Antibody Fv variants against Arabidopsis RTF1 homolog (VIP5)

The target is Protein RTF1 homolog (VIP5) from Arabidopsis thaliana.

Target sequence: VPTFEDVKEVTIRRSKLAKWLMEPFFEELIVGCFVRVGIGRSKSGPIYRLCWVKNVDATDPDKTYKLENKTTHKYLNVVWGNETSAARWQMAMISDGHPLEEEYRQWIREVERTNGRMPTKQDISEKKEAIQRTNS

Starting Fv, with heavy and light chains each numbered sequentially: VH: QVQLVQSGGGLVQPGGSLRLSCAASGFTVSSNFMSWVRQAPGKGLEWVSVILSEGDTYYGDSVKGRFTISRDNAKNTVYLQLNSLRAEDTAMYYCAREDTGQYRYYYFDVWGQGTLVTVSS VL: DIQLTQSPSSVSVSVGERVTIDCKSSQSVLYDSYNYLNWYQQKPGQAPQLLIYWASTRESGVPDRFSGSGSGTDFTLTISSLQAEDAAVYYCQQYYHTPLTFGQGTKLEIK

Computed backbone of the complex, before any changes:
Amino acid sequence: VPTFEDVKEVTIRRSKLAKWLMEPFFEELIVGCFVRVGIGRSKSGPIYRLCWVKNVDATDPDKTYKLENKTTHKYLNVVWGNETSAARWQMAMISDGHPLEEEYRQWIREVERTNGRMPTKQDISEKKEAIQRTNS
Amino acid sequence: QVQLVQSGGGLVQPGGSLRLSCAASGFTVSSNFMSWVRQAPGKGLEWVSVILSEGDTYYGDSVKGRFTISRDNAKNTVYLQLNSLRAEDTAMYYCAREDTGQYRYYYFDVWGQGTLVTVSS
Amino acid sequence: DIQLTQSPSSVSVSVGERVTIDCKSSQSVLYDSYNYLNWYQQKPGQAPQLLIYWASTRESGVPDRFSGSGSGTDFTLTISSLQAEDAAVYYCQQYYHTPLTFGQGTKLEIK
Repeated sequence: VPTFEDVKEVTIRRSKLAKWLMEPFFEELIVGCFVRVGIGRSKSGPIYRLCWVKNVDATDPDKTYKLENKTTHKYLNVVWGNETSAARWQMAMISDGHPLEEEYRQWIREVERTNGRMPTKQDISEKKEAIQRTNS
Repeated sequence: QVQLVQSGGGLVQPGGSLRLSCAASGFTVSSNFMSWVRQAPGKGLEWVSVILSEGDTYYGDSVKGRFTISRDNAKNTVYLQLNSLRAEDTAMYYCAREDTGQYRYYYFDVWGQGTLVTVSS
Repeated sequence: DIQLTQSPSSVSVSVGERVTIDCKSSQSVLYDSYNYLNWYQQKPGQAPQLLIYWASTRESGVPDRFSGSGSGTDFTLTISSLQAEDAAVYYCQQYYHTPLTFGQGTKLEIK
């Protein structure tokens, strides 16, 4: 089971999504990573879920939106527990902050509750290396 | 066509109760955040309550403990139960949607036509 | 709770003039590089309609003469060349914290 630190290291922030948006490697890199999706608000402010990226959906070119002063029609399909939680989101809904340990615990509980899948430690190690190579 | 059609308002005495209804067409209420927003005569807008897509509910302080938001997914309808009504609850009540099922929210994009509630002795 | 204070409370101006409406928030609504502040227009007898979200992003179909600016606690709605159909009450609204709150409104009248 991947640790919070394992997941944190492969969680992609909104600013990085915007930076890599037009790169040929974009989809290959971010599929299998995590993102924090804004799902609402509370008395303490915005609420996020830590979600696993399954694919990039660019099939509707008329559904455009602004992402960090760029215009795009790329959407992320993500899961929170298993495939019944699959949802499509604008990347503008992704946090530019780091995941919280409570968000990680909520993710673990939901995967367990739904008998969902999670990445292996090896999957995460390979993603971490891919991210590091891209940042250099 | 996306639409919210409201019903259930009227005149009621202080301490009384009413239930407001908001029937949706063109989208699924359980896939969205649904709110009630009210406007006292000649006054500004006040957020009242929300039901989130997952079913959690929140209330403004002025109505907490007296009002209950709910929904009936089979009827695609949101309700606001108003109990222990006071004169200051007199207002036009709007239901409104945040479109979380269309991959964007942060604002109310669809509003009902409004339902007047008058609390008077 | 976040209180929003609009100024002026009302304004009467001629077609073609520039109008500014201010909204001050009791605490910052800037989070994660976004300002969680909307502007709505409400014409007589109608429900409100969205003009601006994230402080400065125009909703689809909103004329270019409407613009929003500001960050943190201080925000401005500008109408650059007023049209007769712009007579309405304008509200700012924060969506950062529950309860969601609105400014008290600014009534815009045509001379």

Every structure and every effect on binding described here is computed, and none has been measured.

1. Heavy Glu98Asp and Tyr105Gln both alter CDR-H3. In the starting parent, Glu98 forms a salt bridge with target Arg41, while Tyr105 hydrogen-bonds to the target backbone from Gly38 to Gly40 and rests against Ile39, Gly40, Trp89 and Met93. The design scores far below the parent and is dropped. It has no reliable pose. A shorter acid and a missing ring could each be costly, but their effects cannot be separated.

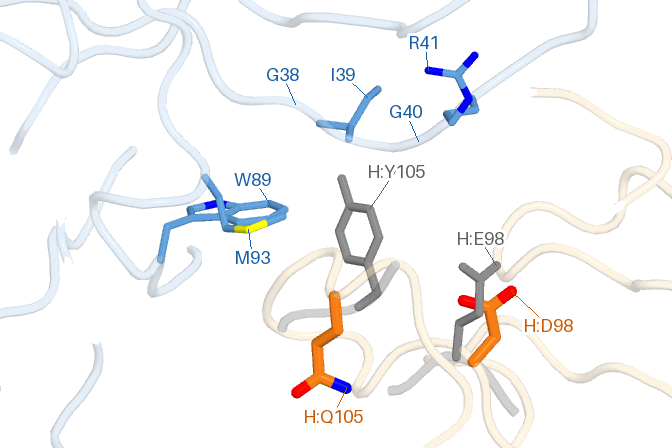
Heavy Glu98Asp and Tyr105Gln, with old side chains gray, new ones orange, and target Gly38 to Arg41, Trp89 and Met93 blue. The close-ups each come from a single predicted structure, whose polar contacts are dashed; a bond that most other predictions lack is treated as absent in the text.

2. Heavy Leu52Lys changes a CDR-H2 residue with no persistent target contact, and heavy Tyr105Phe removes the hydroxyl that bonds to the target backbone. The calculation strongly disfavors the pair, so the parent stays. No dependable complex emerges. The lost hydroxyl may matter, as may a new positive charge near target Arg41.

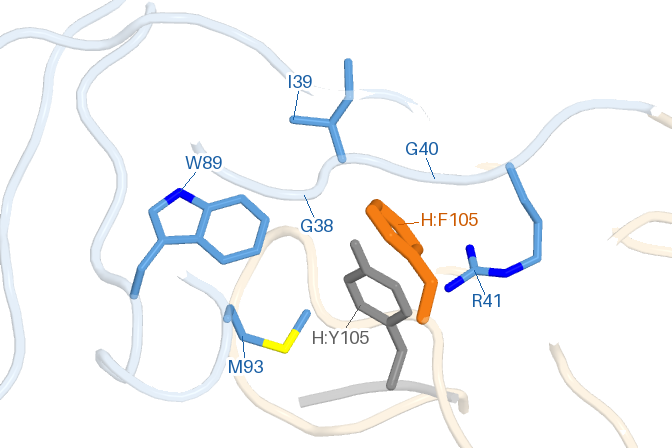
Heavy Tyr105Phe with target Gly38 to Arg41, Trp89 and Met93.

3. Heavy Leu52Gly accompanies light Tyr34Ile in CDR-L1. Of the old residues, only Tyr34 steadily touches the target, lying against Arg14 and hydrogen-bonding to the Ala92 backbone. This design is a much poorer predicted binder and is set aside. Its placement is uncertain. Isoleucine cannot supply the ring or its hydroxyl, while glycine might loosen CDR-H2.

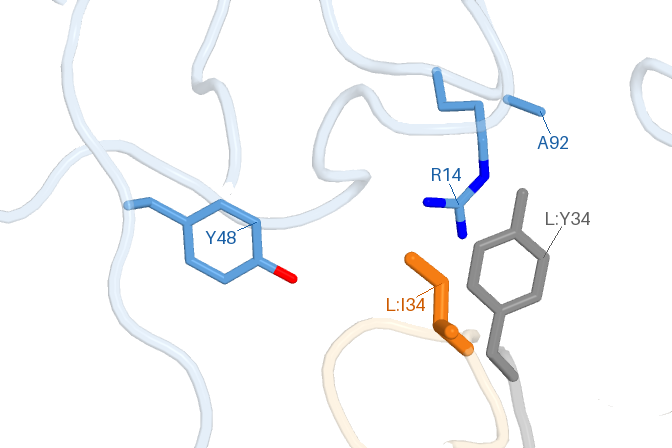
Light Tyr34Ile with target Arg14, Tyr48 and Ala92.

4. Heavy Leu52Tyr and Gln102Asp, the latter in CDR-H3, replace two residues that lack stable target contacts. The design is predicted to bind more tightly and becomes the parent. Tyr52 leans on target Arg41 and hydrogen-bonds to its backbone. Asp102 forms salt bridges with target Lys63 and Arg88 and touches Tyr75, and light His97 gains contact with target Gly45. An acid between two basic side chains is a plausible source of the gain, although either replacement could contribute.

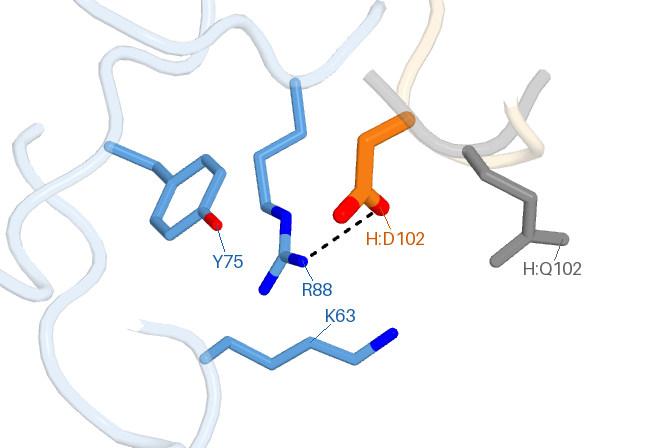
Heavy Gln102Asp with target Lys63, Tyr75 and Arg88.

5. Light Asp32Leu in CDR-L1 is paired with light Tyr96Phe in CDR-L3. Asp32 makes a salt bridge with target Arg14 and hydrogen bonds with Arg14, Tyr48, Ser95 and the backbone of Asp96 and Gly97. Light Tyr96 sits against target Gly45 and Pro46. Predicted binding is far weaker, and neither replacement is kept. The pose is unreliable, but leucine cannot reproduce the aspartate's polar network, which seems a likelier cause than the conservative change at light 96.

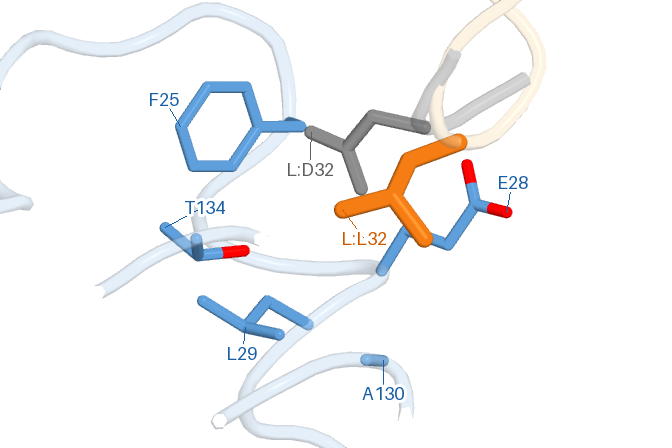
Light Asp32Leu, with the old binder overlaid on the new pose, and target Phe25, Glu28, Leu29, Ala130 and Thr134.

6. Heavy Phe33Tyr in CDR-H1 comes with light Asp32His. Phe33 touches target Gly40, and Asp32 holds the network around target Arg14. The design falls far below the parent in the calculation and is discarded. No binding arrangement is well defined. Losing the negative charge beside Arg14 is a reasonable explanation, though the added hydroxyl at heavy 33 is not tested alone.

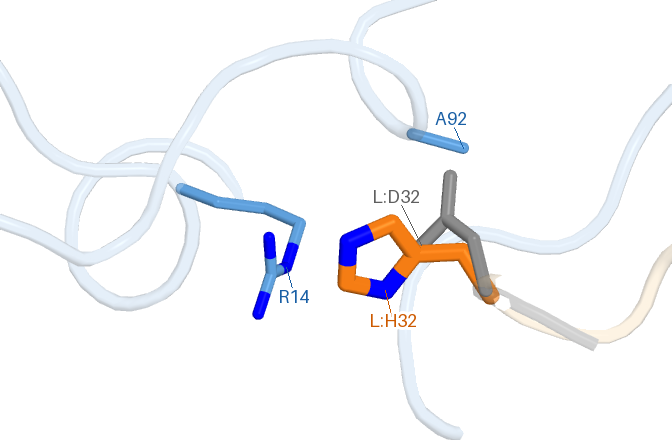
Light Asp32His, with the old binder overlaid on the new pose, and target Arg14 and Ala92.

7. Heavy Phe33His is combined with light His97Ala in CDR-L3. Phe33 rests on target Gly40, while His97 hydrogen-bonds to the backbone of target Lys43 and lies along Lys43, Ser44 and Gly45. The calculation favors this design, and both replacements pass into the parent. His33 hydrogen-bonds to the backbone of target Ile39, Ala97 still touches target Lys43, and heavy Tyr103 gains contact with target Tyr75. A polar ring may suit the exposed backbone, or alanine may fit the target loop more easily.

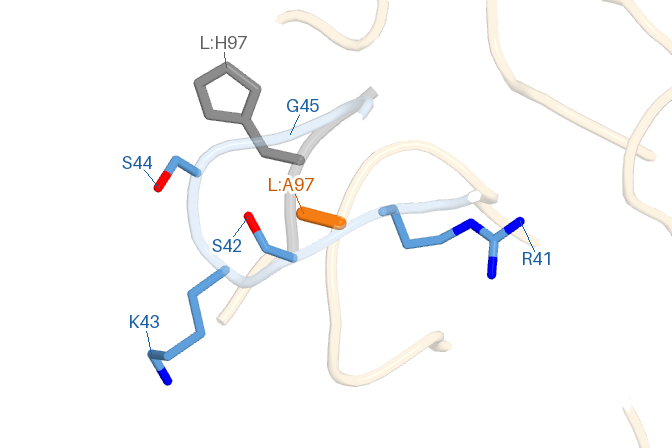
Light His97Ala with target Arg41 to Gly45.

8. Light Tyr36Met replaces a CDR-L1 ring that lies against target Pro46. The result is a far poorer predicted binder, so the tyrosine stays. The new contacts cannot be assigned with confidence. This single replacement suggests that a flexible side chain cannot stand in for a broad, rigid ring here.

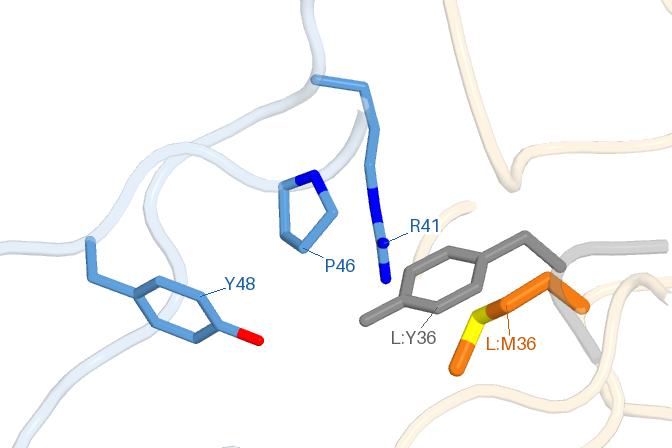
Light Tyr36Met with target Arg41, Pro46 and Tyr48.

9. Light Trp54Met changes a CDR-L2 residue in contact with target Ala92. The design scores about level with the parent, which is retained. Met54 makes no lasting target contact. Heavy Asp102 gains contacts with target Tyr75 and Gln90, while heavy Tyr103 leaves Tyr75. The tryptophan's contact appears to be either minor or offset by these shifts.

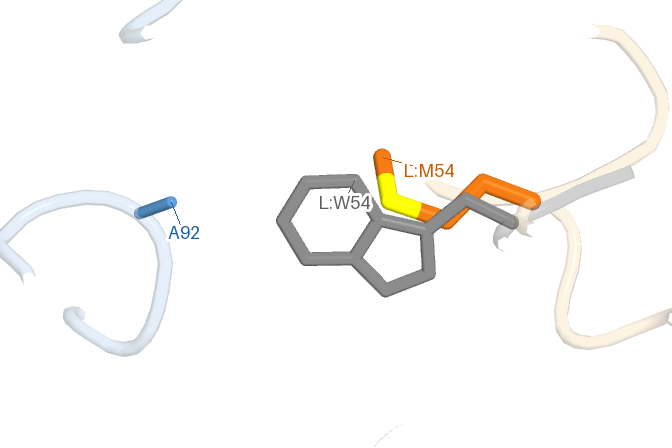
Light Trp54Met with target Ala92.

10. Heavy Tyr52Gln replaces the side chain that hydrogen-bonds to the backbone of target Arg41. Predicted binding is essentially unchanged, and the parent keeps Tyr52. Gln52 only grazes Arg41. Heavy Tyr105 gains hydrogen bonds to the backbone of target Gly38 and Ile39, while heavy Glu54 loses a salt bridge with target Arg49. Tyr52 thus seems dispensable, which points indirectly to heavy Asp102 as the larger contributor in design 4.

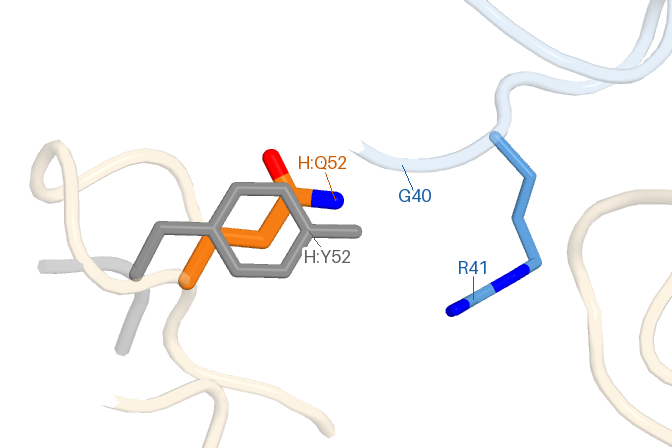
Heavy Tyr52Gln with target Gly40 and Arg41.

11. Light Tyr36Trp enlarges the ring that meets target Pro46. The design scores above the parent and takes its place. Trp36 lies against target Arg41, which loses its salt bridge with heavy Glu98 and its contact with light Leu100. Heavy Asp102 also picks up contact with target Tyr75. The broad indole may offer the arginine a cation–π interaction that outweighs those losses.

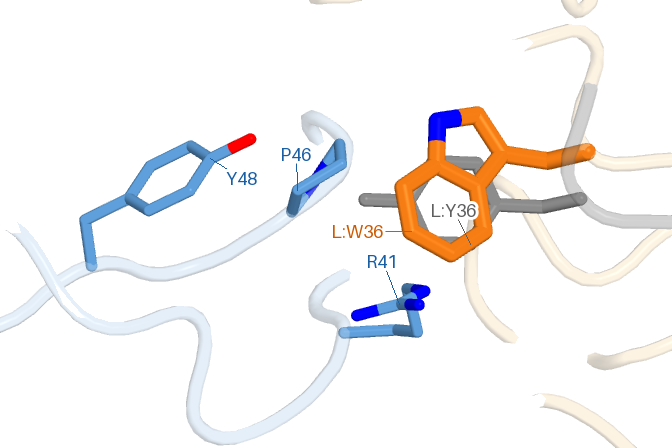
Light Tyr36Trp with target Arg41, Pro46 and Tyr48.

12. Light Trp36Gln puts an amide in place of the indole beside target Arg41. It is predicted to bind much more weakly and is not carried forward. Gln36 hydrogen-bonds to Arg41, and heavy Asp61 gains a salt bridge with target Lys43. However, heavy Asp102 loses its bridge to target Lys63, and light Asp32 and Tyr34 lose hydrogen bonds to target Gly97 and Arg14, respectively. Together with the methionine result, this suggests that light 36 needs an aromatic surface, for which a hydrogen bond is a poor substitute.

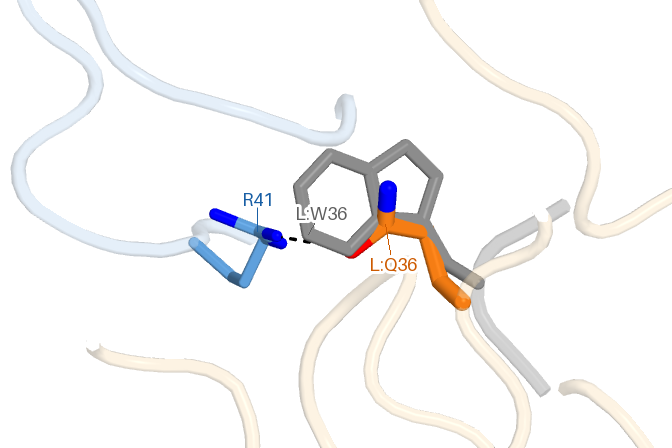
Light Trp36Gln with target Arg41.

13. Heavy His33Trp is paired with light Thr98Trp in CDR-L3. His33 bonds to the backbone of target Ile39, while Thr98 touches target Arg41 and Ser42 and hydrogen-bonds to the backbone of Ser42 and Lys43. The calculation shows no clear preference, so the parent stands. Trp33 rests on target Gly40. Trp98 keeps the backbone-to-backbone bond with target Ser42 and adds a bond to the Arg41 backbone. Target Arg41 regains heavy Glu98 but loses heavy Tyr52 and light Trp36, so the gains and losses may cancel.

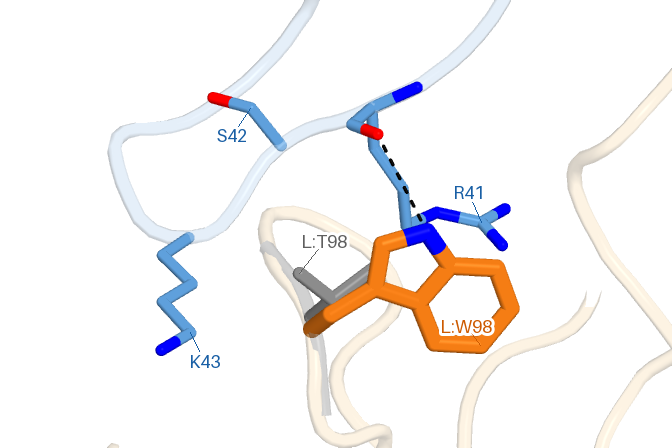
Light Thr98Trp with target Arg41, Ser42 and Lys43.

14. Light Asp32His and Tyr96Thr replace the acid paired with target Arg14 and the ring covering target Gly45 and Pro46. The design is heavily disfavored by the calculation, leaving the parent in place. There is no trustworthy pose. Removal of Asp32 is the feature shared with designs 5 and 6, although losing the ring could add to the cost.

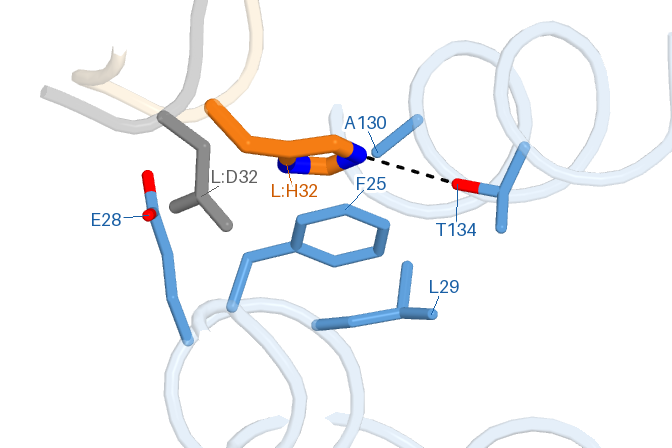
Light Asp32His, with the old binder superposed on the new pose, and target Phe25, Glu28, Leu29, Ala130 and Thr134.

Design 11 ranks highest overall and is a far better predicted binder than the start. It carries heavy Phe33His, Leu52Tyr and Gln102Asp, with light Tyr36Trp and His97Ala.

Final sequence: VH: QVQLVQSGGGLVQPGGSLRLSCAASGFTVSSNHMSWVRQAPGKGLEWVSVIYSEGDTYYGDSVKGRFTISRDNAKNTVYLQLNSLRAEDTAMYYCAREDTGDYRYYYFDVWGQGTLVTVSS VL: DIQLTQSPSSVSVSVGERVTIDCKSSQSVLYDSYNWLNWYQQKPGQAPQLLIYWASTRESGVPDRFSGSGSGTDFTLTISSLQAEDAAVYYCQQYYATPLTFGQGTKLEIK

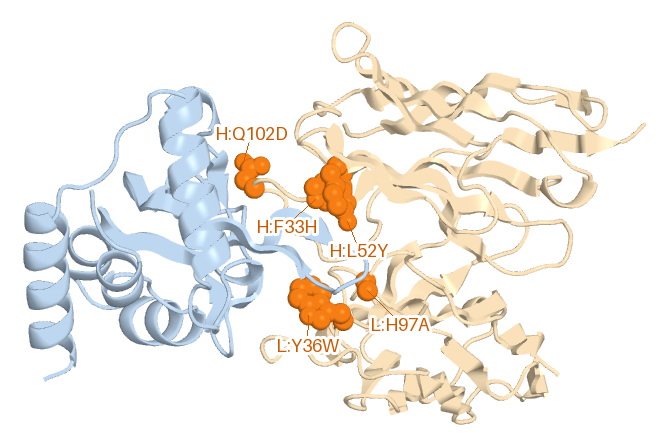
The whole final complex, with the target pale blue, the binder pale orange, and side chains that differ from the start as orange spheres.

The predictions favor a binder that meets this target's basic side chains with acids and aromatic rings. The clearest case is light 36, beside target Arg41 and Pro46, where tryptophan ranks above tyrosine and both methionine and glutamine are strongly disfavored. The favored designs also place aspartate at heavy 102, between target Lys63 and Arg88, and at light 32, against target Arg14, although both are tested only in paired replacements.

Around these positions, light Tyr31, Tyr34, Tyr95 and Tyr96 cover target Arg14, Arg41, Gly45, Pro46 and Tyr48. Heavy Tyr106 meets target Gln90 and Met93, and heavy His33 bonds to the target backbone. There is some latitude for glutamine at heavy 52, methionine at light 54, and tryptophans together at heavy 33 and light 98.

The predictions argue against removing the ring at light 36 or the acid at light 32. More tentatively, they discourage replacing light Tyr34 or heavy Tyr105. Neither is changed alone, and Tyr105 is not among the final design's steady contacts.